The target is the chemotaxis protein CheW from Nocardioides: MSQYCTFALDGHVFGVPVSSVQEVLRSQDLTVVPLAPDEIAGLLNLRGQIVTMLELRARLGLPPREPDAPSVNVVVKSPDGSAVSLVVDEIGDVLAPSRDAFEAPPDTVPASIRSLVTRVCKLDTHLMLLLDTERAVTSEGMS

The starting design is a 79-residue minibinder: HKKTFKERLKEAFEAVKENAKENGESEEEAEEALEVVAQVLFIKGLGKGEISKEELLEDLKEVMTDEQFERFLDFFRFR

In silico complex, binder last:
């Protein structure tokens, strides 16, 4: 039985394991990185730790958020011991779905999203898309 | 029947403790998960606006240990 931190992006619900999350923060000051790819929202200074902000909408091929729309930072642990902040639209609940509720992503999930999703979980009225955090945060495809 | 913030928080905390036992997680790993869960649910509660920030904090204080709650409050100084 695993727990998932859920969040929204463009009406889709995603999840990451709680064990993969370092911390969750609202609106933060950021340092703009000139000429960075659309996937890089900026840099965060978390108590002296410099953390890359990954604009997850762009990483997934989704349209950008509305101007001035609020966002949340879900800071995930990277395999190399550093951290990356996933910039998401809105934080959801913490869920602990049964193992039986997970299945392969259906073909109706857009290919750009599916490439970064390992499993889906059927919830009462929608799907939770389990994000492949390691693939999402690597530099692969960021240029 | 809609669950209150306090009920959701208690359920999530119990689930973290059960998961830690099932997976043989260290006490430190379990404590980190509890902190994340508290942050998630607090931020979601602020966004919903159904109860005040003060009420959310009081509910957290009732569910968390004194040490956990103090760490949670210190978190807000740097957000």
């Amino acid at each position: 039985m695993s727990q998932y931190c859920t969040f929204a992006l463009d009406g889709h619900v995603f999840g990451v394991p709680v064990s993969s999350v370092q911390e969750v923060l609202r609106s933060q000051d950021l340092t703009v990185v000139p000429l960075a790819p659309d996937e890089i929202a900026g840099l965060l200074n978390l108590r002296g730790q410099i953390v890359t902000m990954l604009e997850l909408r762009a990483r997934l091929g989704l349209p950008p958020r509305e101007p001035d729309a609020p966002s949340v930072n879900v800071v995930v642990k990277s395999p190399d011991g550093s951290a990356v902040s996933l910039v998401v639209d809105e934080i959801g609940d913490v869920l602990a779905p049964s193992r039986d509720a997970f299945e392969a992503p259906p073909d109706t999930v857009p290919a750009s999203i599916r490439s970064l999703v390992t499993r889906v979980c059927k919830l009462d009225t929608h799907l939770m898309l389990l994000l492949d955090t390691e693939r999402a945060v690597t530099s692969e495809g960021m240029s | 029947h809609k669950k209150t913030f306090k009920e959701r928080l208690k359920e999530a905390f119990e689930a973290v403790k059960e998961n830690a036992k099932e997976n043989g997680e260290s006490e430190e790993e379990a404590e980190e998960a509890l902190e994340v869960v508290a942050q998630v649910l607090f931020i979601k509660g602020l966004g919903k606006g159904e109860i005040s920030k003060e009420e959310l904090l009081e509910d957290l204080k009732e569910v968390m240990t004194d040490e956990q709650f103090e760490r949670f409050l210190d978190f807000f100084r740097f957000r």

The site lies mostly on CheW's strands, around Val21 to Arg26 and Ile91 to Val94. The binder's second helix rests across it, presenting Val36, Val37, Gln39, Val40, Ile43 and Lys44, while Phe75 reaches in from helix 4. All structures and binding changes here come from a computational model, and none is measured.

## Design 1: position 40

Provided binder valine 40 is changed to threonine, the hold on the target is predicted to tighten. Valine sits against target Cys5, Val24, Ile91 and Val94, and the similarly shaped but more polar threonine keeps all but Val24. These contacts don't explain the gain. This design becomes the current lead.

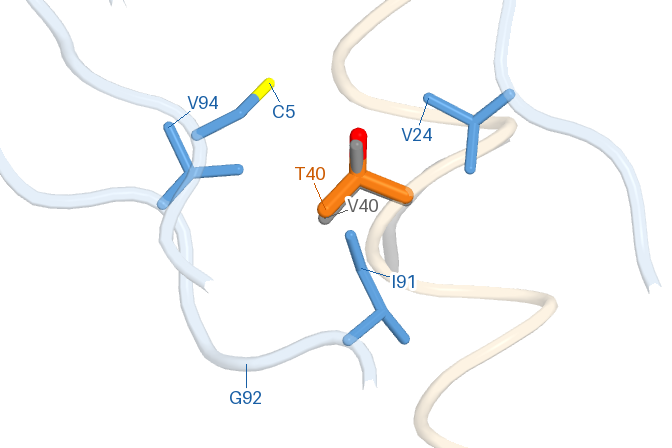
Valine 40 to threonine, with the old side chain gray, the new one orange, and target Cys5, Val24, Ile91, Gly92 and Val94 blue. Only one of the repeated predictions is pictured each time, with dashes for its possible hydrogen bonds; a bond that most other predictions lack is treated as absent in the text.

## Design 2: position 16

With valine 16 to tyrosine, predicted affinity falls sharply. This helix 1 valine touches target Gln3 and shares a backbone hydrogen bond with it. With tyrosine, the model finds no reliable placement for the binder, perhaps because the ring is too bulky.

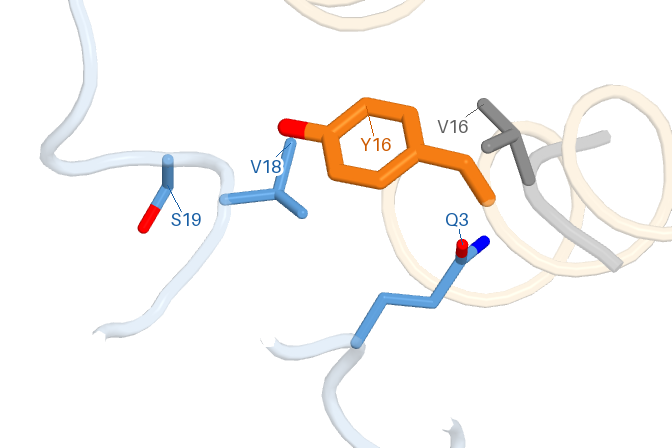
Valine 16 to tyrosine, beside target Gln3, Val18 and Ser19.

## Design 3: position 22

Glutamate 22 to valine is flagged for a large predicted affinity loss. The glutamate, in helix 1, only grazes target Met1, and valine makes no lasting contact. Binder Lys44 also loses its salt bridge to target Asp93. Valine suits helices less well, so the effect may be indirect.

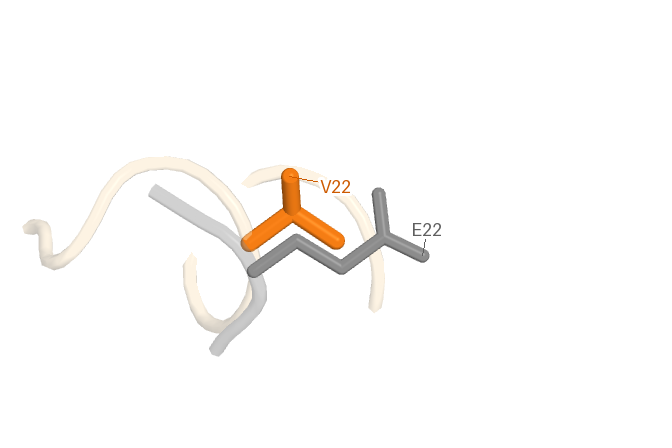
Glutamate 22 to valine, with the old binder laid onto the new pose.

## Design 4: position 32

Following glutamate 32 to glutamine, the complex shows improved binding in the model. In the current lead, this helix 2 glutamate just brushes target Lys77. Glutamine hydrogen-bonds to the backbone of target Gln22, plausibly because its amide can donate a hydrogen bond, which a carboxylate cannot. Binder Arg8 gains a hydrogen bond to the backbone of target Val94, although binder Lys44 loses its salt bridge to target Asp93. Gln32 joins Thr40 in the current lead.

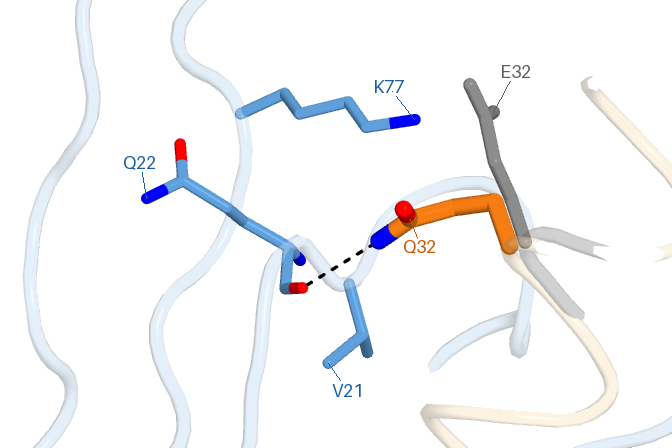
Glutamate 32 to glutamine, near target Val21, Gln22 and Lys77.

## Design 5: position 44

Once lysine 44 is changed to histidine, the binder's hold is expected to loosen greatly. Lysine lies along target Gly92 and Asp93. Histidine instead meets target Pro37 and Ile40 in a different pose, suggesting that the shorter, mostly neutral ring supports the original arrangement poorly.

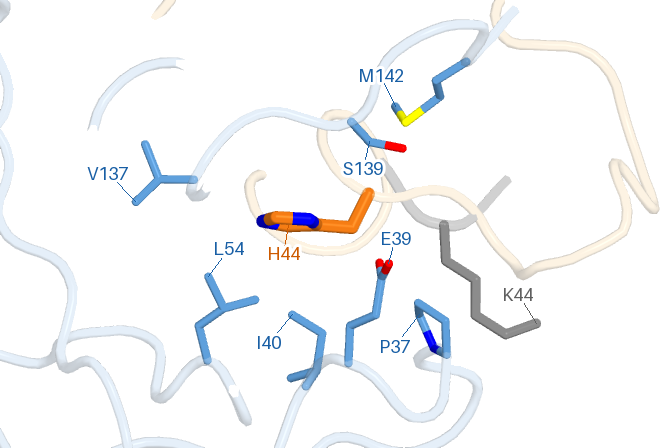
Lysine 44 to histidine, with the old binder laid onto the new pose near target Pro37, Glu39 and Ile40.

## Design 6: position 43

With isoleucine 43 to alanine, computed affinity drops steeply. Isoleucine reaches from helix 2 to target Val24, Leu25, Arg26, Val72 and Ile91, whereas alanine only skims Val24 and Ile91, probably leaving a hydrophobic gap. Binder Ala12 and Val16 lose their backbone hydrogen bonds to target Gln3. New contacts from binder Phe78 and a restored Lys44 salt bridge do not compensate.

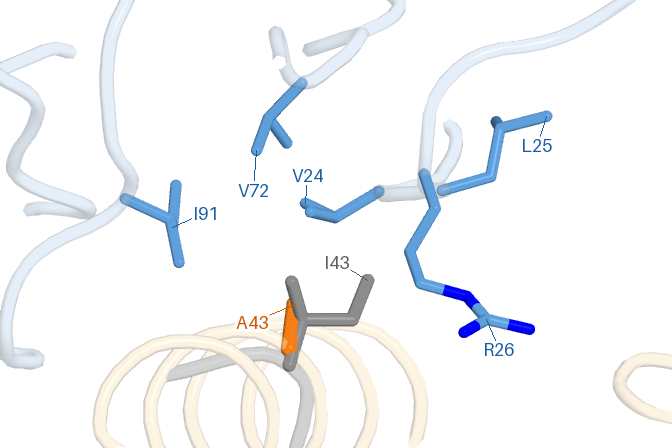
Isoleucine 43 to alanine, among target Val24, Leu25, Arg26, Val72 and Ile91.

## Design 7: position 43

Isoleucine 43 to leucine registers as roughly neutral for predicted affinity. Leucine keeps target Val24, Leu25 and Arg26 but misses Val72 and Ile91, and binder Leu46 parts from target Arg26. A hydrophobic side chain of equal size seems to be enough. The current lead keeps isoleucine.

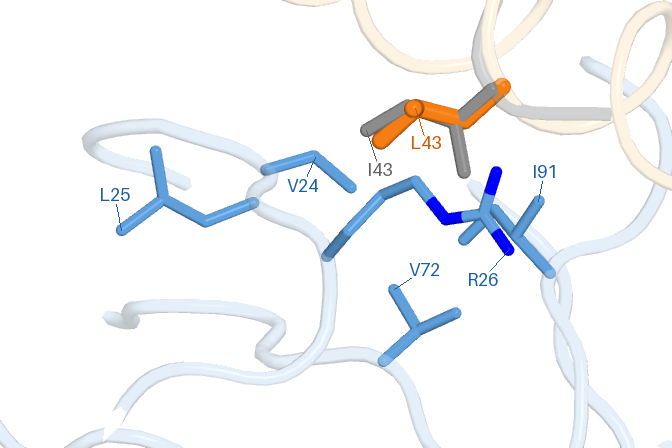
Isoleucine 43 to leucine, among target Val24, Leu25, Arg26, Val72 and Ile91.

## Design 8: position 19

Following asparagine 19 to methionine, modelled binding is impaired. Asparagine, in helix 1, lightly touches target Met1 and Ser2, while methionine settles against both and Gln3. However, binder Ala12 and Val16 lose their backbone hydrogen bonds to target Gln3, which may outweigh the added packing.

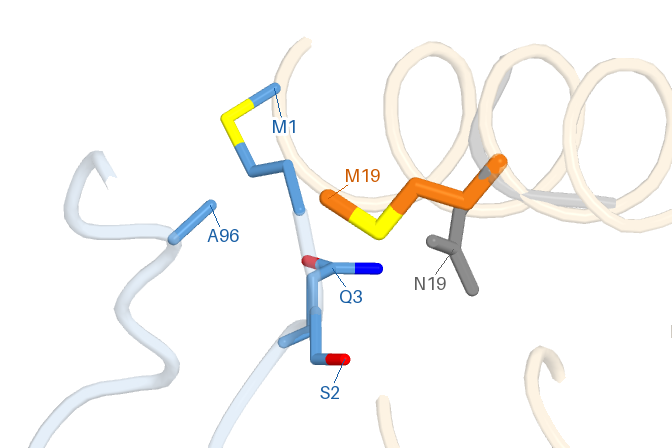
Asparagine 19 to methionine, beside target Met1, Ser2, Gln3 and Ala96.

## Design 9: position 43

When isoleucine 43 is changed to histidine, the hold is predicted to loosen. Histidine contacts target Val24, Leu25 and Arg26, adding hydrogen bonds with Val24 and Arg26, but gives up Val72 and Ile91. Binder Phe75 trades target Leu25 for Arg47, and binder Val16 loses its bond to target Gln3. Leucine misses Val72 and Ile91 without evident cost, so histidine's polarity or shape is the likelier problem.

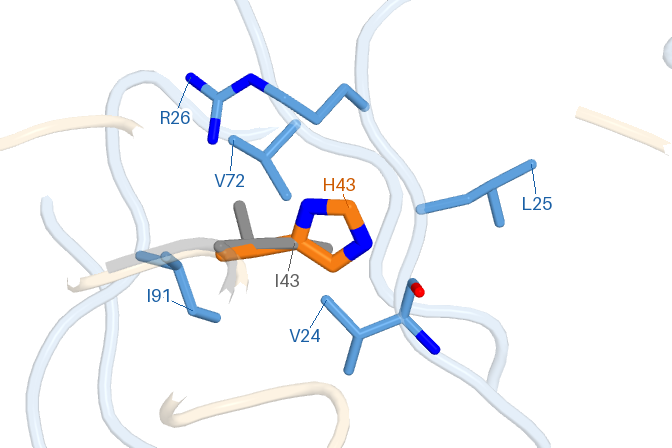
Isoleucine 43 to histidine, among target Val24, Leu25, Arg26, Val72 and Ile91.

## Design 10: position 16

With valine 16 to tyrosine, now alongside binder Gln32, affinity is expected to decrease sharply. Valine has its backbone hydrogen bond to target Gln3, while the tyrosine design again has no trustworthy pose. The repeat suggests that the difficulty lies with tyrosine itself.

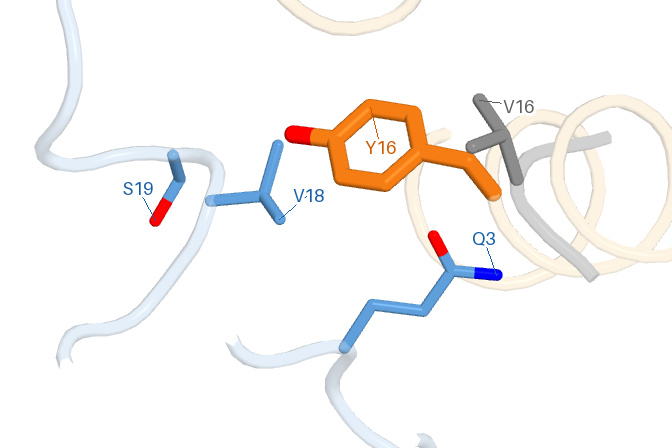
Valine 16 to tyrosine, near target Gln3, Val18 and Ser19.

## Design 11: position 37

The model flags valine 37 to leucine for a large affinity loss. This helix 2 valine nestles against target Val18 and Val94, and with leucine the binder cannot be placed with confidence. Both are hydrophobic, so the extra length or different branching may spoil a snug fit.

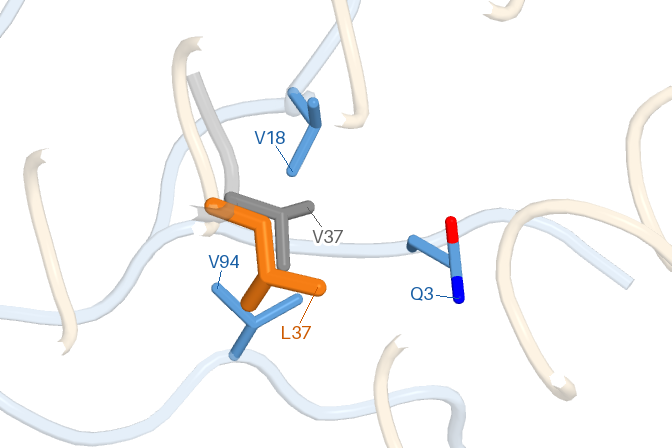
Valine 37 to leucine, beside target Gln3, Val18 and Val94.

## Design 12: position 41

After leucine 41 to threonine, the complex shows much weaker predicted binding. Leucine extends from helix 2 to target Asp93 and Val94, but threonine, apparently too short, has no stable contact. Binder Arg8 loses its links to both residues, and binder Ala12 its hydrogen bond to target Gln3. Gains elsewhere, including the binder's Lys44 salt bridge, fall short.

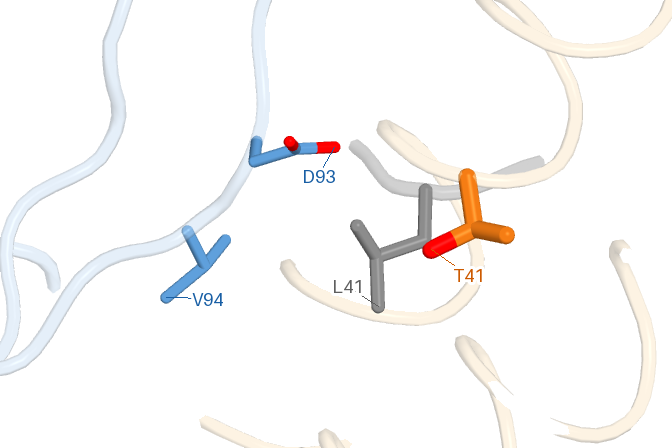
Leucine 41 to threonine, next to target Asp93 and Val94.

## Design 13: position 15

Provided alanine 15 is changed to isoleucine, the binder's hold is expected to tighten. Alanine scarcely reaches target Gln3 from helix 1, whereas isoleucine fits against target Met1, Gln3 and Ala96. The larger side chain probably buries enough surface to offset the hydrogen bonds lost from binder Arg8 to target Val94 and from binder Val16 to target Gln3. The current lead now carries Ile15, Gln32 and Thr40.

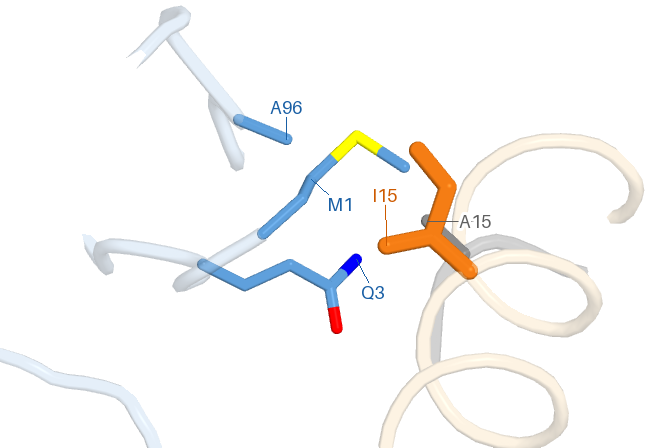
Alanine 15 to isoleucine, beside target Met1, Gln3 and Ala96.

## Design 14: position 44

With lysine 44 to histidine on this new lead, computed affinity decreases greatly. Histidine keeps target Gly92 and Asp93 and hydrogen-bonds to the backbone of Ile91. Yet binder Ile15 leaves target Ala96 and binder Val37 leaves target Val94, hinting that the ring unsettles the wider fit.

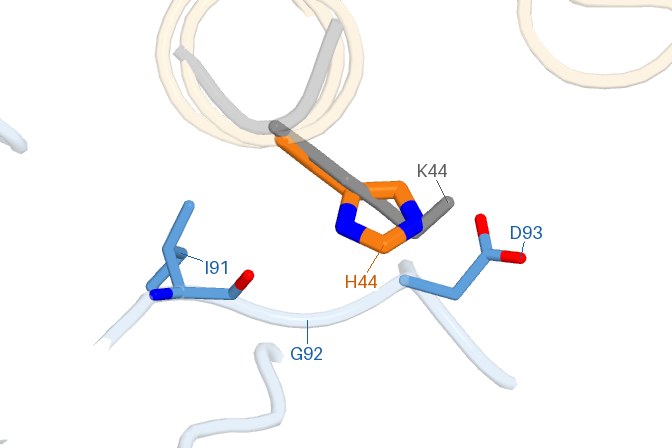
Lysine 44 to histidine, along target Ile91, Gly92 and Asp93.

## Design 15: position 75

Phenylalanine 75 to tryptophan is flagged for a steep drop in predicted affinity. Phenylalanine rests on target Glu23 and Leu25. Tryptophan exchanges that packing for a hydrogen bond to the backbone of target Val24, seemingly a poor trade. Binder Phe78 and Arg79 pick up contacts, while binder Ile15 loses target Ala96.

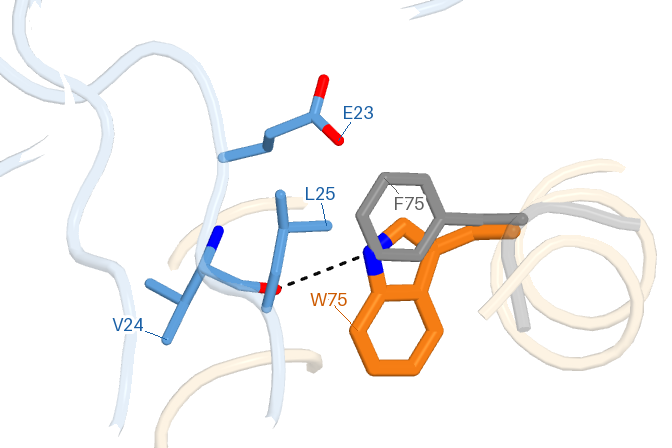
Phenylalanine 75 to tryptophan, near target Glu23, Val24 and Leu25.

## Design 16: position 46

Following leucine 46 to valine, modelled binding is severely impaired. This helix 2 leucine leans on target Arg26, while valine has no consistent partner, presumably for lack of reach. Binder Gln32 gains a hydrogen bond to target Lys77, and binder Lys48 a salt bridge to target Glu90, without rescuing the design.

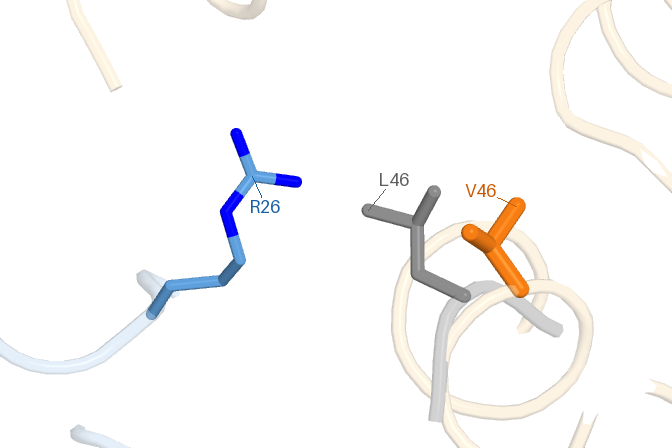
Leucine 46 to valine, beside target Arg26.

## Design 17: position 79

When arginine 79 is changed to glutamine, the predicted hold stays about the same. Arginine, at the binder's tail, has no settled target contact, and glutamine merely brushes target Gln28, so little seems to be at stake. The current lead stands.

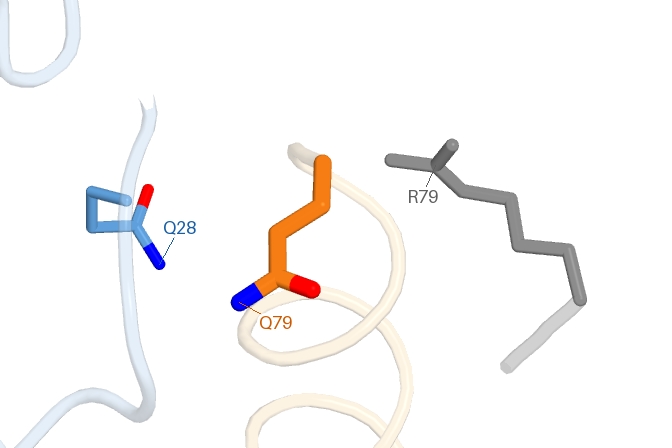
Arginine 79 to glutamine, with the old binder laid onto the new pose near target Gln28.

## The final design

The best design combines valine 40 to threonine, glutamate 32 to glutamine and alanine 15 to isoleucine. It is predicted to bind far better than the start, with a confidently modelled interface.

Its sequence is: HKKTFKERLKEAFEIVKENAKENGESEEEAEQALEVVAQTLFIKGLGKGEISKEELLEDLKEVMTDEQFERFLDFFRFR

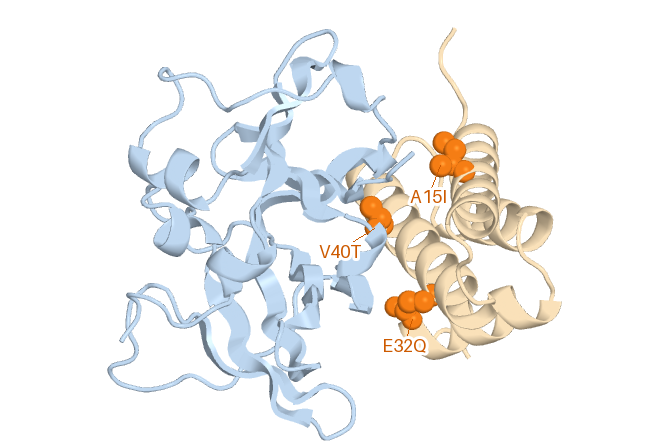
The final complex, with the target pale blue, the binder pale orange and the substituted side chains as orange spheres.

## What this target wants

The predictions favor an interface carried by the binder's second helix: compact Val37 against target Val18 and Val94, threonine at 40, and isoleucine or leucine at 43 against target Val24 to Arg26. They also favor leucine's reach at binder positions 41 and 46, and lysine over histidine at 44.

Around that core, the model prefers binder Gln32 for bonding to the target backbone, hydrophobic Ile15 against target Met1, Gln3 and Ala96, and binder Phe75 on target Glu23 and Leu25.

In the binder, the predictions argue against the bulkier residues tried at 16, 19, 37 and 75, the smaller ones at 41, 43 and 46, histidine at 43 and valine at 22. Several designs gain a hydrogen bond or salt bridge and still fare worse, so weigh any new polar contact against the packing lost with it.